Side-chain replacements in a minibinder against a NifX family protein

An isoleucine, set in a stretch of β-strand rich in acidic and polar residues, marked the site on the target, a bacterial putative Fe-Mo cluster-binding NifX family protein. All structures and changes in binding described here were computed, and none was measured.

Target sequence: MKIAVTYDRGNVFQHFGQTTQFKIYEVEDQHVISQDVADTNGDGHGALAGFLTRLGVKTLICGGIGAGARNALSEAGIKLYPGVEGNADEAVNSLLSGSLQFDPETQCSHHHEGGEDHDCGHHHHGESCHD

Starting minibinder, 72 residues: QQVNYEALARLMLRANKPGKLKRAIRLFIRAMRRAKNNPPSPKQMLIIMLVMLFVRTGDKRILREIRRVLAQ

Here is the predicted structure of the unmutated complex.
């Protein structure tokens, strides 16, 4: 099976709709047998969900994610582990061991980036989503 | 694309049925052919050589040597 992580320079990237890379892990018998970094070719949750589907991804680890992206991934049959921070490789290993810390209620990033977000609405000055 | 030759070799060692062993060998060989610009480490090269020798000979004593190398 294939697991994807929203990816930036070793770490889980915190904004699903803005991710420029996924790290794709091929897993056999609960072990990672290969990995590769894939550049995305389009932005927005529809294009990204289609990209993951074409790669045969069944599971996504990410940080912040909005309702539109969550719906697109659900329709694609992709299992979602949101609200994850830190090293991407460690996140995958934790998922496979059953110890991954994630927040299933994450609708937006926990941190405020200051720029216009990608998935909650386009101006929440002062009040980003709280999970 | 980075290949985890150690994990693939462990998949072979855990195979308890001929079908699983055949699949594990196919995955190993496929990964070797698809490796790009990532030369194997000396340990990984030894694992590759032992796996290919096992494939050629069927000698189960080679599986013991693979296990020893993985334990290093």
């Amino acid at each position: 099976m294939k697991i994807a992580v929203t990816y930036d320079r070793g770490n889980v990237f915190q904004h699903f709709g803005q991710t420029t890379q996924f790290k794709i892990y091929e897993v056999e018998d609960q072990h990672v047998i290969s990995q590769d970094v894939a550049d995305t070719n389009g932005d927005g949750h529809g294009a990204l969900a289609g990209f993951l589907t074409r790669l045969g991804v069944k599971t996504l680890i990410c940080g912040g994610i909005g309702a539109g992206a969550r719906n697109a991934l659900s329709e694609a049959g992709i299992k979602l582990y949101p609200g994850v921070e830190g090293n991407a490789d460690e996140a995958v290993n934790s998922l496979l061991s059953g110890s991954l810390q994630f927040d299933p209620e994450t609708q937006c990033s926990h941190h405020h980036e200051g720029g216009e977000d990608h998935d909650c609405g386009h101006h929440h000055h002062g009040e980003s989503c709280h999970d | 694309q980075q290949v985890n030759y150690e994990a693939l070799a462990r998949l072979m060692l855990r195979a308890n049925k001929p079908g699983k062993l055949k699949r594990a060998i196919r995955l190993f060989i496929r990964a070797m052919r698809r490796a790009k610009n990532n030369p194997p480490s000396p340990k990984q090269m030894l694992i590759i050589m032992l796996v290919m020798l096992f494939v050629r000979t069927g000698d189960k004593r080679i599986l013991r040597e693979i296990r020893r190398v993985l334990a290093q």

In the starting model, binder Gln2 and Asn4 formed a short strand paired with the backbone of target Gln35 and Ile33, and binder Leu8 rested against the same isoleucine. Binder Arg14, Arg23 and Arg30 formed salt bridges with target Asp29, Glu28 and Glu26, respectively. Each variant was compared with the parent sequence, the best design up to that point.

The variant L11I+I29M+L46E+V55A scored about level with the parent sequence and was not kept. Of these binder residues, only Leu11 in the first helix had made steady contact, against target Glu28 and Asp29. The variant could not be placed reliably on the target, so contacts did not explain the tie.

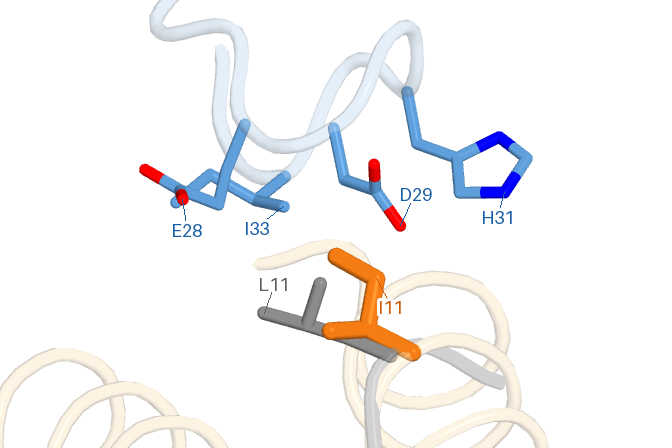
L11I near target Glu28, Asp29, His31 and Ile33, with the old side chain gray, the new one orange and target residues blue. Each close-up shows one of several predicted models, with close polar atoms joined by dashes; some don't hold up in repeat predictions, and the text doesn't count them.

With N4S+L8F+R23G+R30L, predicted binding was reduced. Binder Asn4 and Leu8 had both touched target Ile33, while the two arginines had paired with target Glu28 and Glu26. No dependable complex emerged, but glycine and leucine cannot form salt bridges, which may have contributed to the loss.

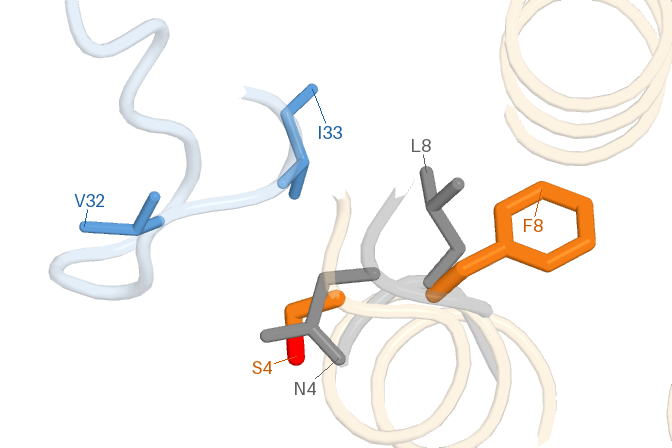
N4S+L8F, laid onto the parent's pose, beside target Val32 and Ile33.

Q1L scored above the parent sequence and was carried forward. At the binder's N-terminus, glutamine had lain against target Asp36, whereas leucine lay against target Ser34. A nonpolar side chain may have fitted this part of the strand surface better.

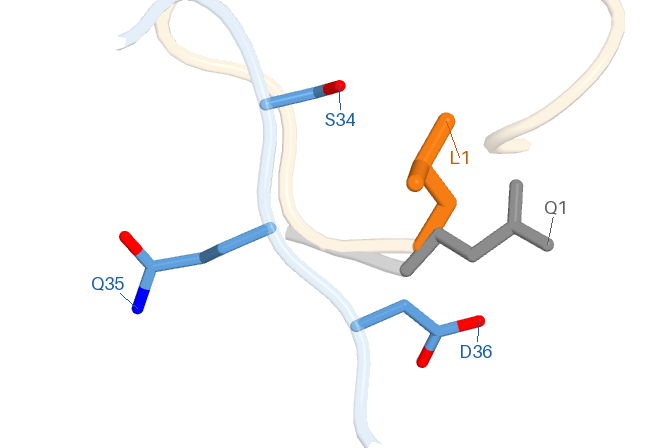
Q1L beside target Ser34, Gln35 and Asp36.

L1H+L11T+R30M greatly reduced predicted binding. The binder gave up leucines that had touched target Ser34, Glu28 and Asp29 for more polar residues, and lost an arginine paired with target Glu26. The binding mode became uncertain, and the effects could not be separated.

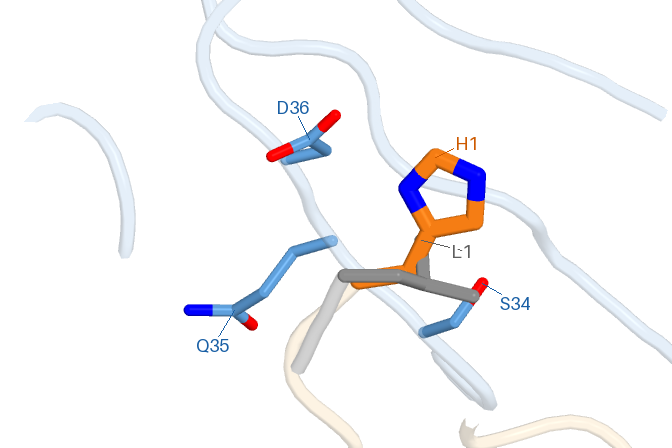
L1H beside target Ser34, Gln35 and Asp36.

R23I+R34F scored far below the parent sequence. In the parent, these arginines of the binder's second helix formed salt bridges with target Glu28 and Glu26, respectively. The variant had no reliable placement, plausibly because its hydrophobic side chains offered those carboxylates no opposite charge.

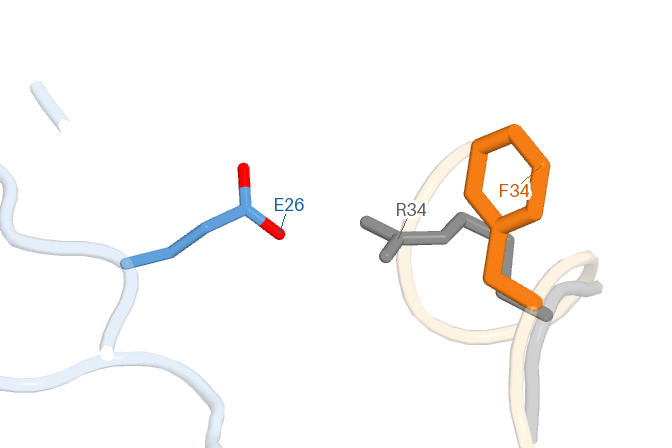
R34F, laid onto the parent's pose, near target Glu26.

For N4L+L11M+R34K, predicted binding was sharply reduced. Binder Asn4 had hydrogen-bonded to the backbone of target Val32, Leu11 had touched target Glu28 and Asp29, and Arg34 had paired with target Glu26. A leucine side chain cannot hydrogen-bond, and lysine keeps the charge with a shorter reach, but without a trustworthy model the cause remained open.

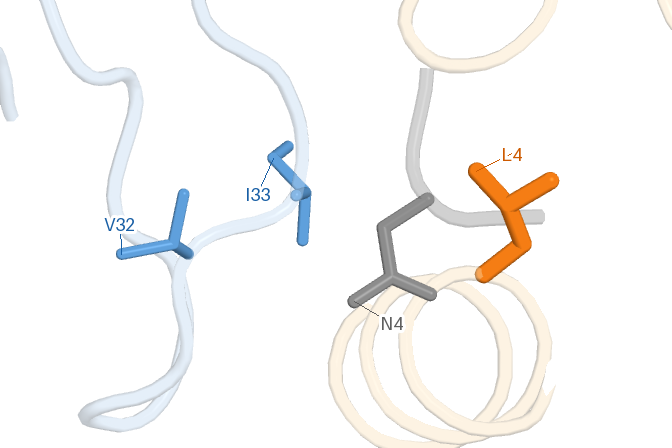
N4L, laid onto the parent's pose, beside target Val32 and Ile33.

N4S alone left predicted binding essentially unchanged and was not adopted. Serine lost the hydrogen bond to target Val32 but kept the backbone pairing and packing with target Ile33. Binder Leu1 gained a backbone hydrogen bond to target Asp36, and binder Ala7 reached Ile33, so the lost bond appeared dispensable or compensated.

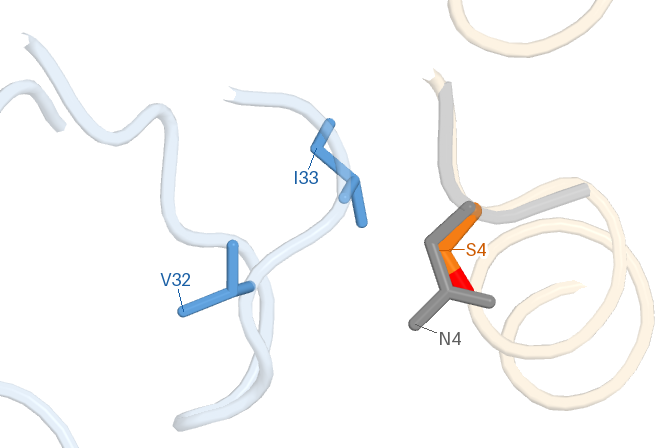
N4S beside target Val32 and Ile33.

N4S+L11I+L13V+A31L improved predicted binding and became the parent sequence. Binder Ala31, in the second helix, had made no steady contact, but leucine there reached target Ile33 and Ser34. In the binder, Ser4 kept the strand pairing, Ile11 still met target Glu28 and Asp29, and Val13 stayed out of the interface. Binder Leu1 traded its contact with target Ser34 for a backbone hydrogen bond to Asp36, and binder Arg23 settled against target Glu28, while binder Arg14 and Arg34 lost their salt bridges. Added hydrophobic cover over Ile33 was a likely source of the gain, although A31L was not tested alone.

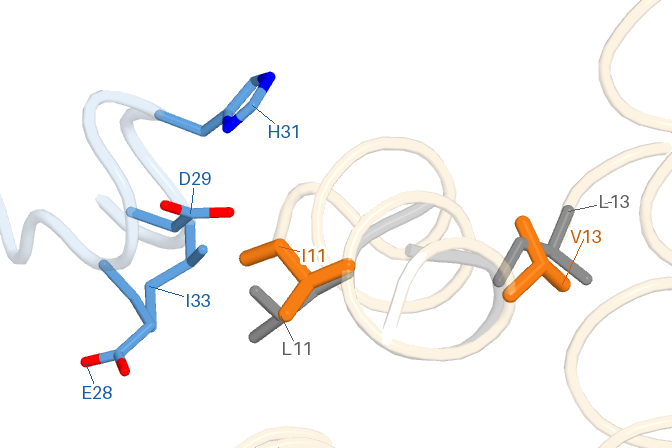
L11I+L13V, shown with target Glu28, Asp29, His31 and Ile33.

M45R+L53E scored far below its parent. Neither residue, both in the binder's third helix, had steadily touched the target, so contacts did not account for the drop or the uncertain binding mode. Charges at these formerly hydrophobic positions may have disturbed the binder's own fold.

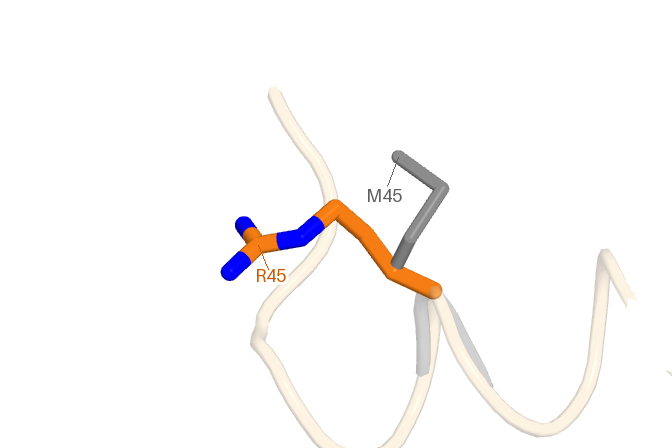
M45R, laid onto the parent's pose, with no target residue close enough to draw.

Predicted binding was greatly reduced by L1I+L31V+R34Q. Binder Ile1 kept the contacts with target Asp36 and added one with Ser34, while Gln34 gave up only a marginal contact with target Glu26. The shorter binder Val31 merely grazed target Ile33 and Ser34. Elsewhere, binder Ala7 gained contact with Ile33 and binder Arg23 lost its packing against target Glu28. Lost reach at binder position 31 was a plausible cause, though not an isolated one.

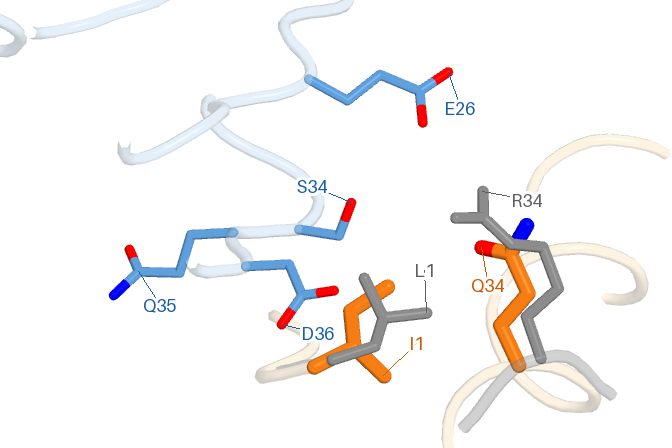
L1I+R34Q, shown with target Glu26, Ser34, Gln35 and Asp36.

Q2R+A7F+R23F+L27N scored far below the parent sequence. Binder Gln2 had paired with target Gln35, Ala7 had sat against target His31, and Arg23 and Leu27 had both met target Glu28. The complex could not be modelled with confidence; crowding by the binder's new Phe7 and loss of the Arg23 salt bridge were both possible reasons.

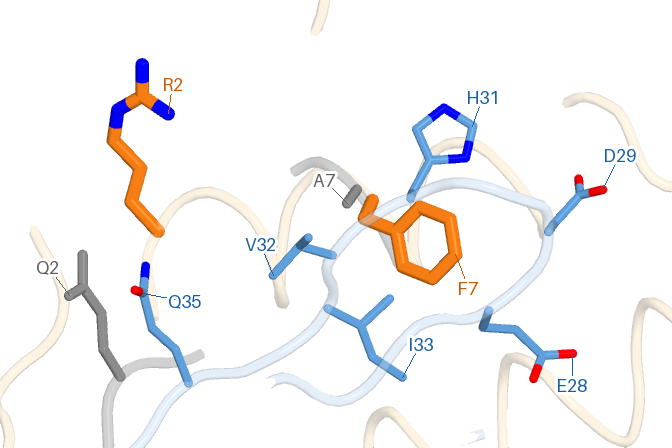
Q2R+A7F, laid onto the parent's pose, near target residues including His31, Ile33 and Gln35.

With Q2K+P40V, predicted binding was improved, and both replacements were kept. Binder Lys2 preserved the backbone pairing with target Gln35 and also packed against that residue, as its long aliphatic stem allows. Binder Leu27 gained contact with target Ile33. Binder position 40, in a loop, made no steady contact before or after, although an indirect benefit from removing the proline could not be excluded.

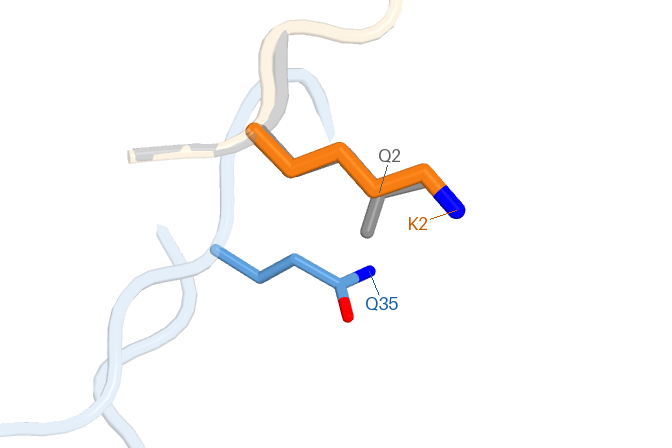
Q2K beside target Gln35.

L27N+K36R+R67E scored above the parent sequence and replaced it. Binder Leu27 had lain against target Glu28 and Ile33, which asparagine only brushed, and binder positions 36 and 67 had no steady contact in either model. The contacts therefore did not explain the gain, but they suggested that close packing at position 27 was not required.

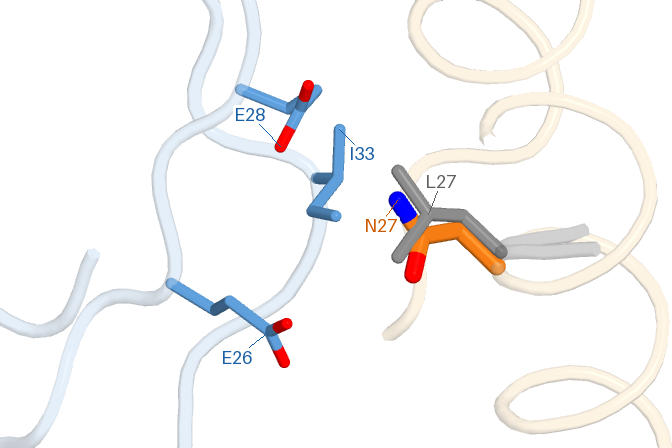
L27N near target Glu26, Glu28 and Ile33.

The single replacement L31K greatly reduced predicted binding. Binder Leu31 had covered target Ile33 and Ser34, and with lysine no reliable complex was found. Despite the acidic residues nearby, this spot appeared to call for nonpolar packing, which a charged side chain supplies poorly.

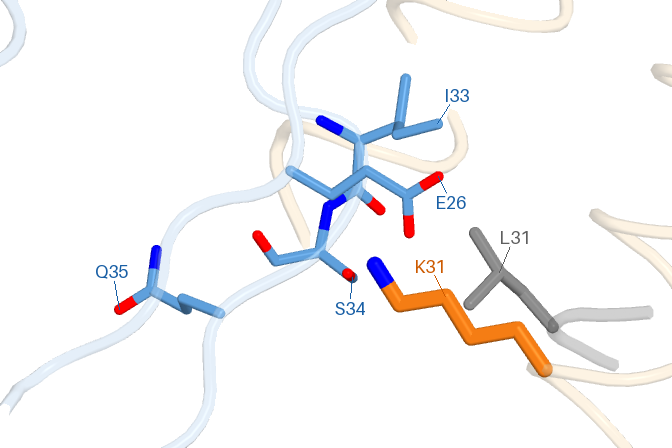
L31K, laid onto the parent's pose, near target Glu26, Ile33, Ser34 and Gln35.

L1F+K2Y+R30Q+L31F scored far below the parent sequence. Aromatic rings replaced binder side chains that had fitted against target Ile33 through Asp36, and glutamine removed the charge facing target Glu26. With the placement uncertain, excess bulk could not be distinguished from the lost salt bridge as the cause.

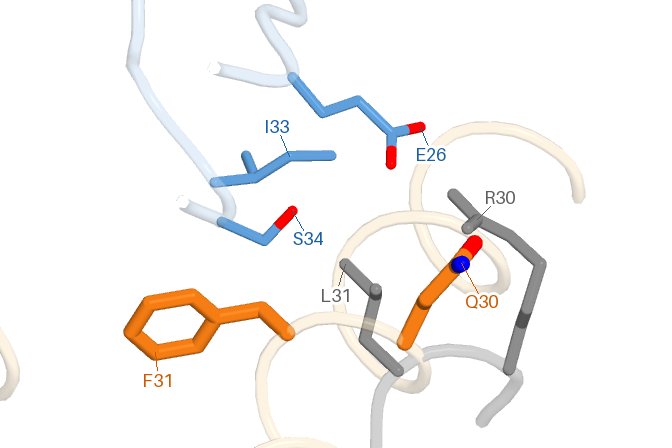
R30Q+L31F, laid onto the parent's pose, near target Glu26, Ile33 and Ser34.

For R23K+L31S, predicted binding was much reduced. Lysine retained the positive charge with which binder Arg23 had engaged target Glu28, whereas serine lacked the bulk that binder Leu31 had set against target Ile33 and Ser34. No dependable model was obtained, and either replacement could have contributed.

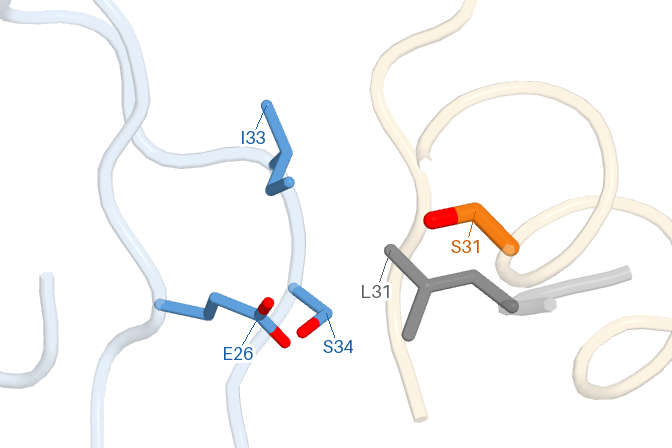
L31S from the double replacement, near target Glu26, Ile33 and Ser34.

L31S by itself scored far below the parent sequence. Serine made no steady target contact, the binder shifted, and binder Arg23 lost its packing against target Glu28. This replacement was thus enough for a large loss without R23K, suggesting that binder Leu31 helped to seat the second helix.

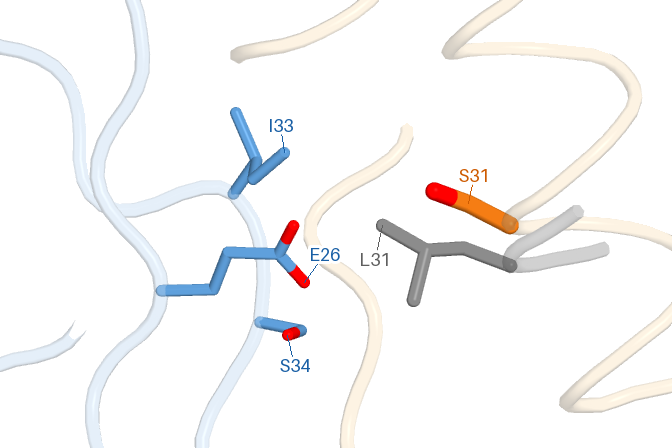
L31S alone, near target Glu26, Ile33 and Ser34.

The best design was the one reached with L27N+K36R+R67E. It carried Q1L+Q2K+N4S+L11I+L13V+L27N+A31L+K36R+P40V+R67E in all, scored far above the starting design and had a confidently predicted interface.

Final sequence: LKVSYEALARIMVRANKPGKLKRAIRNFIRLMRRARNNPVSPKQMLIIMLVMLFVRTGDKRILREIERVLAQ

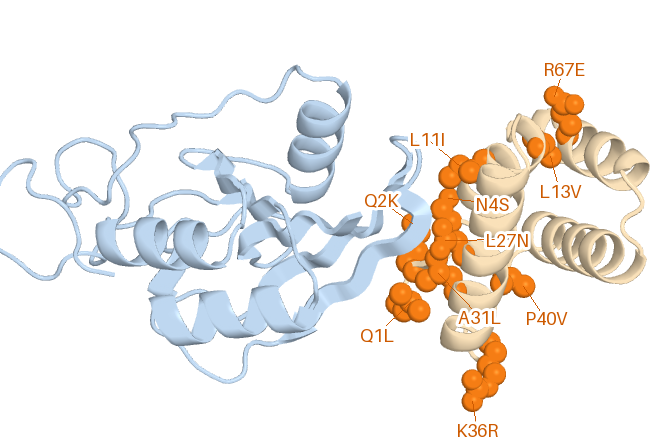
The final complex, with the target pale blue, the binder pale orange and side chains that differ from the start as orange spheres.

Overall, the predictions favored a binder that paired a short strand with the target from Ile33 to Asp36 and covered Ile33 with aliphatic side chains, here binder Leu8 and Leu31. Leucine at position 31 was the best-supported preference: serine and lysine each caused a large predicted loss alone, while valine and phenylalanine appeared only in combinations that scored poorly. Near the binder's N-terminus, the models favored leucine over glutamine at position 1, accommodated lysine at position 2 against target Gln35, and accepted either asparagine or serine at position 4.

On the acidic side of the site, the favored designs placed leucine or isoleucine at binder position 11 against target Glu28 and Asp29, and kept binder Arg23 and Arg30 paired with target Glu28 and Glu26. Every variant that replaced either arginine scored below its parent, although each carried other changes too. The predictions argued against removing those charges, against a small polar or charged residue at binder position 31 and, more tentatively, against adding charges at positions 45 and 53 of the binder's third helix.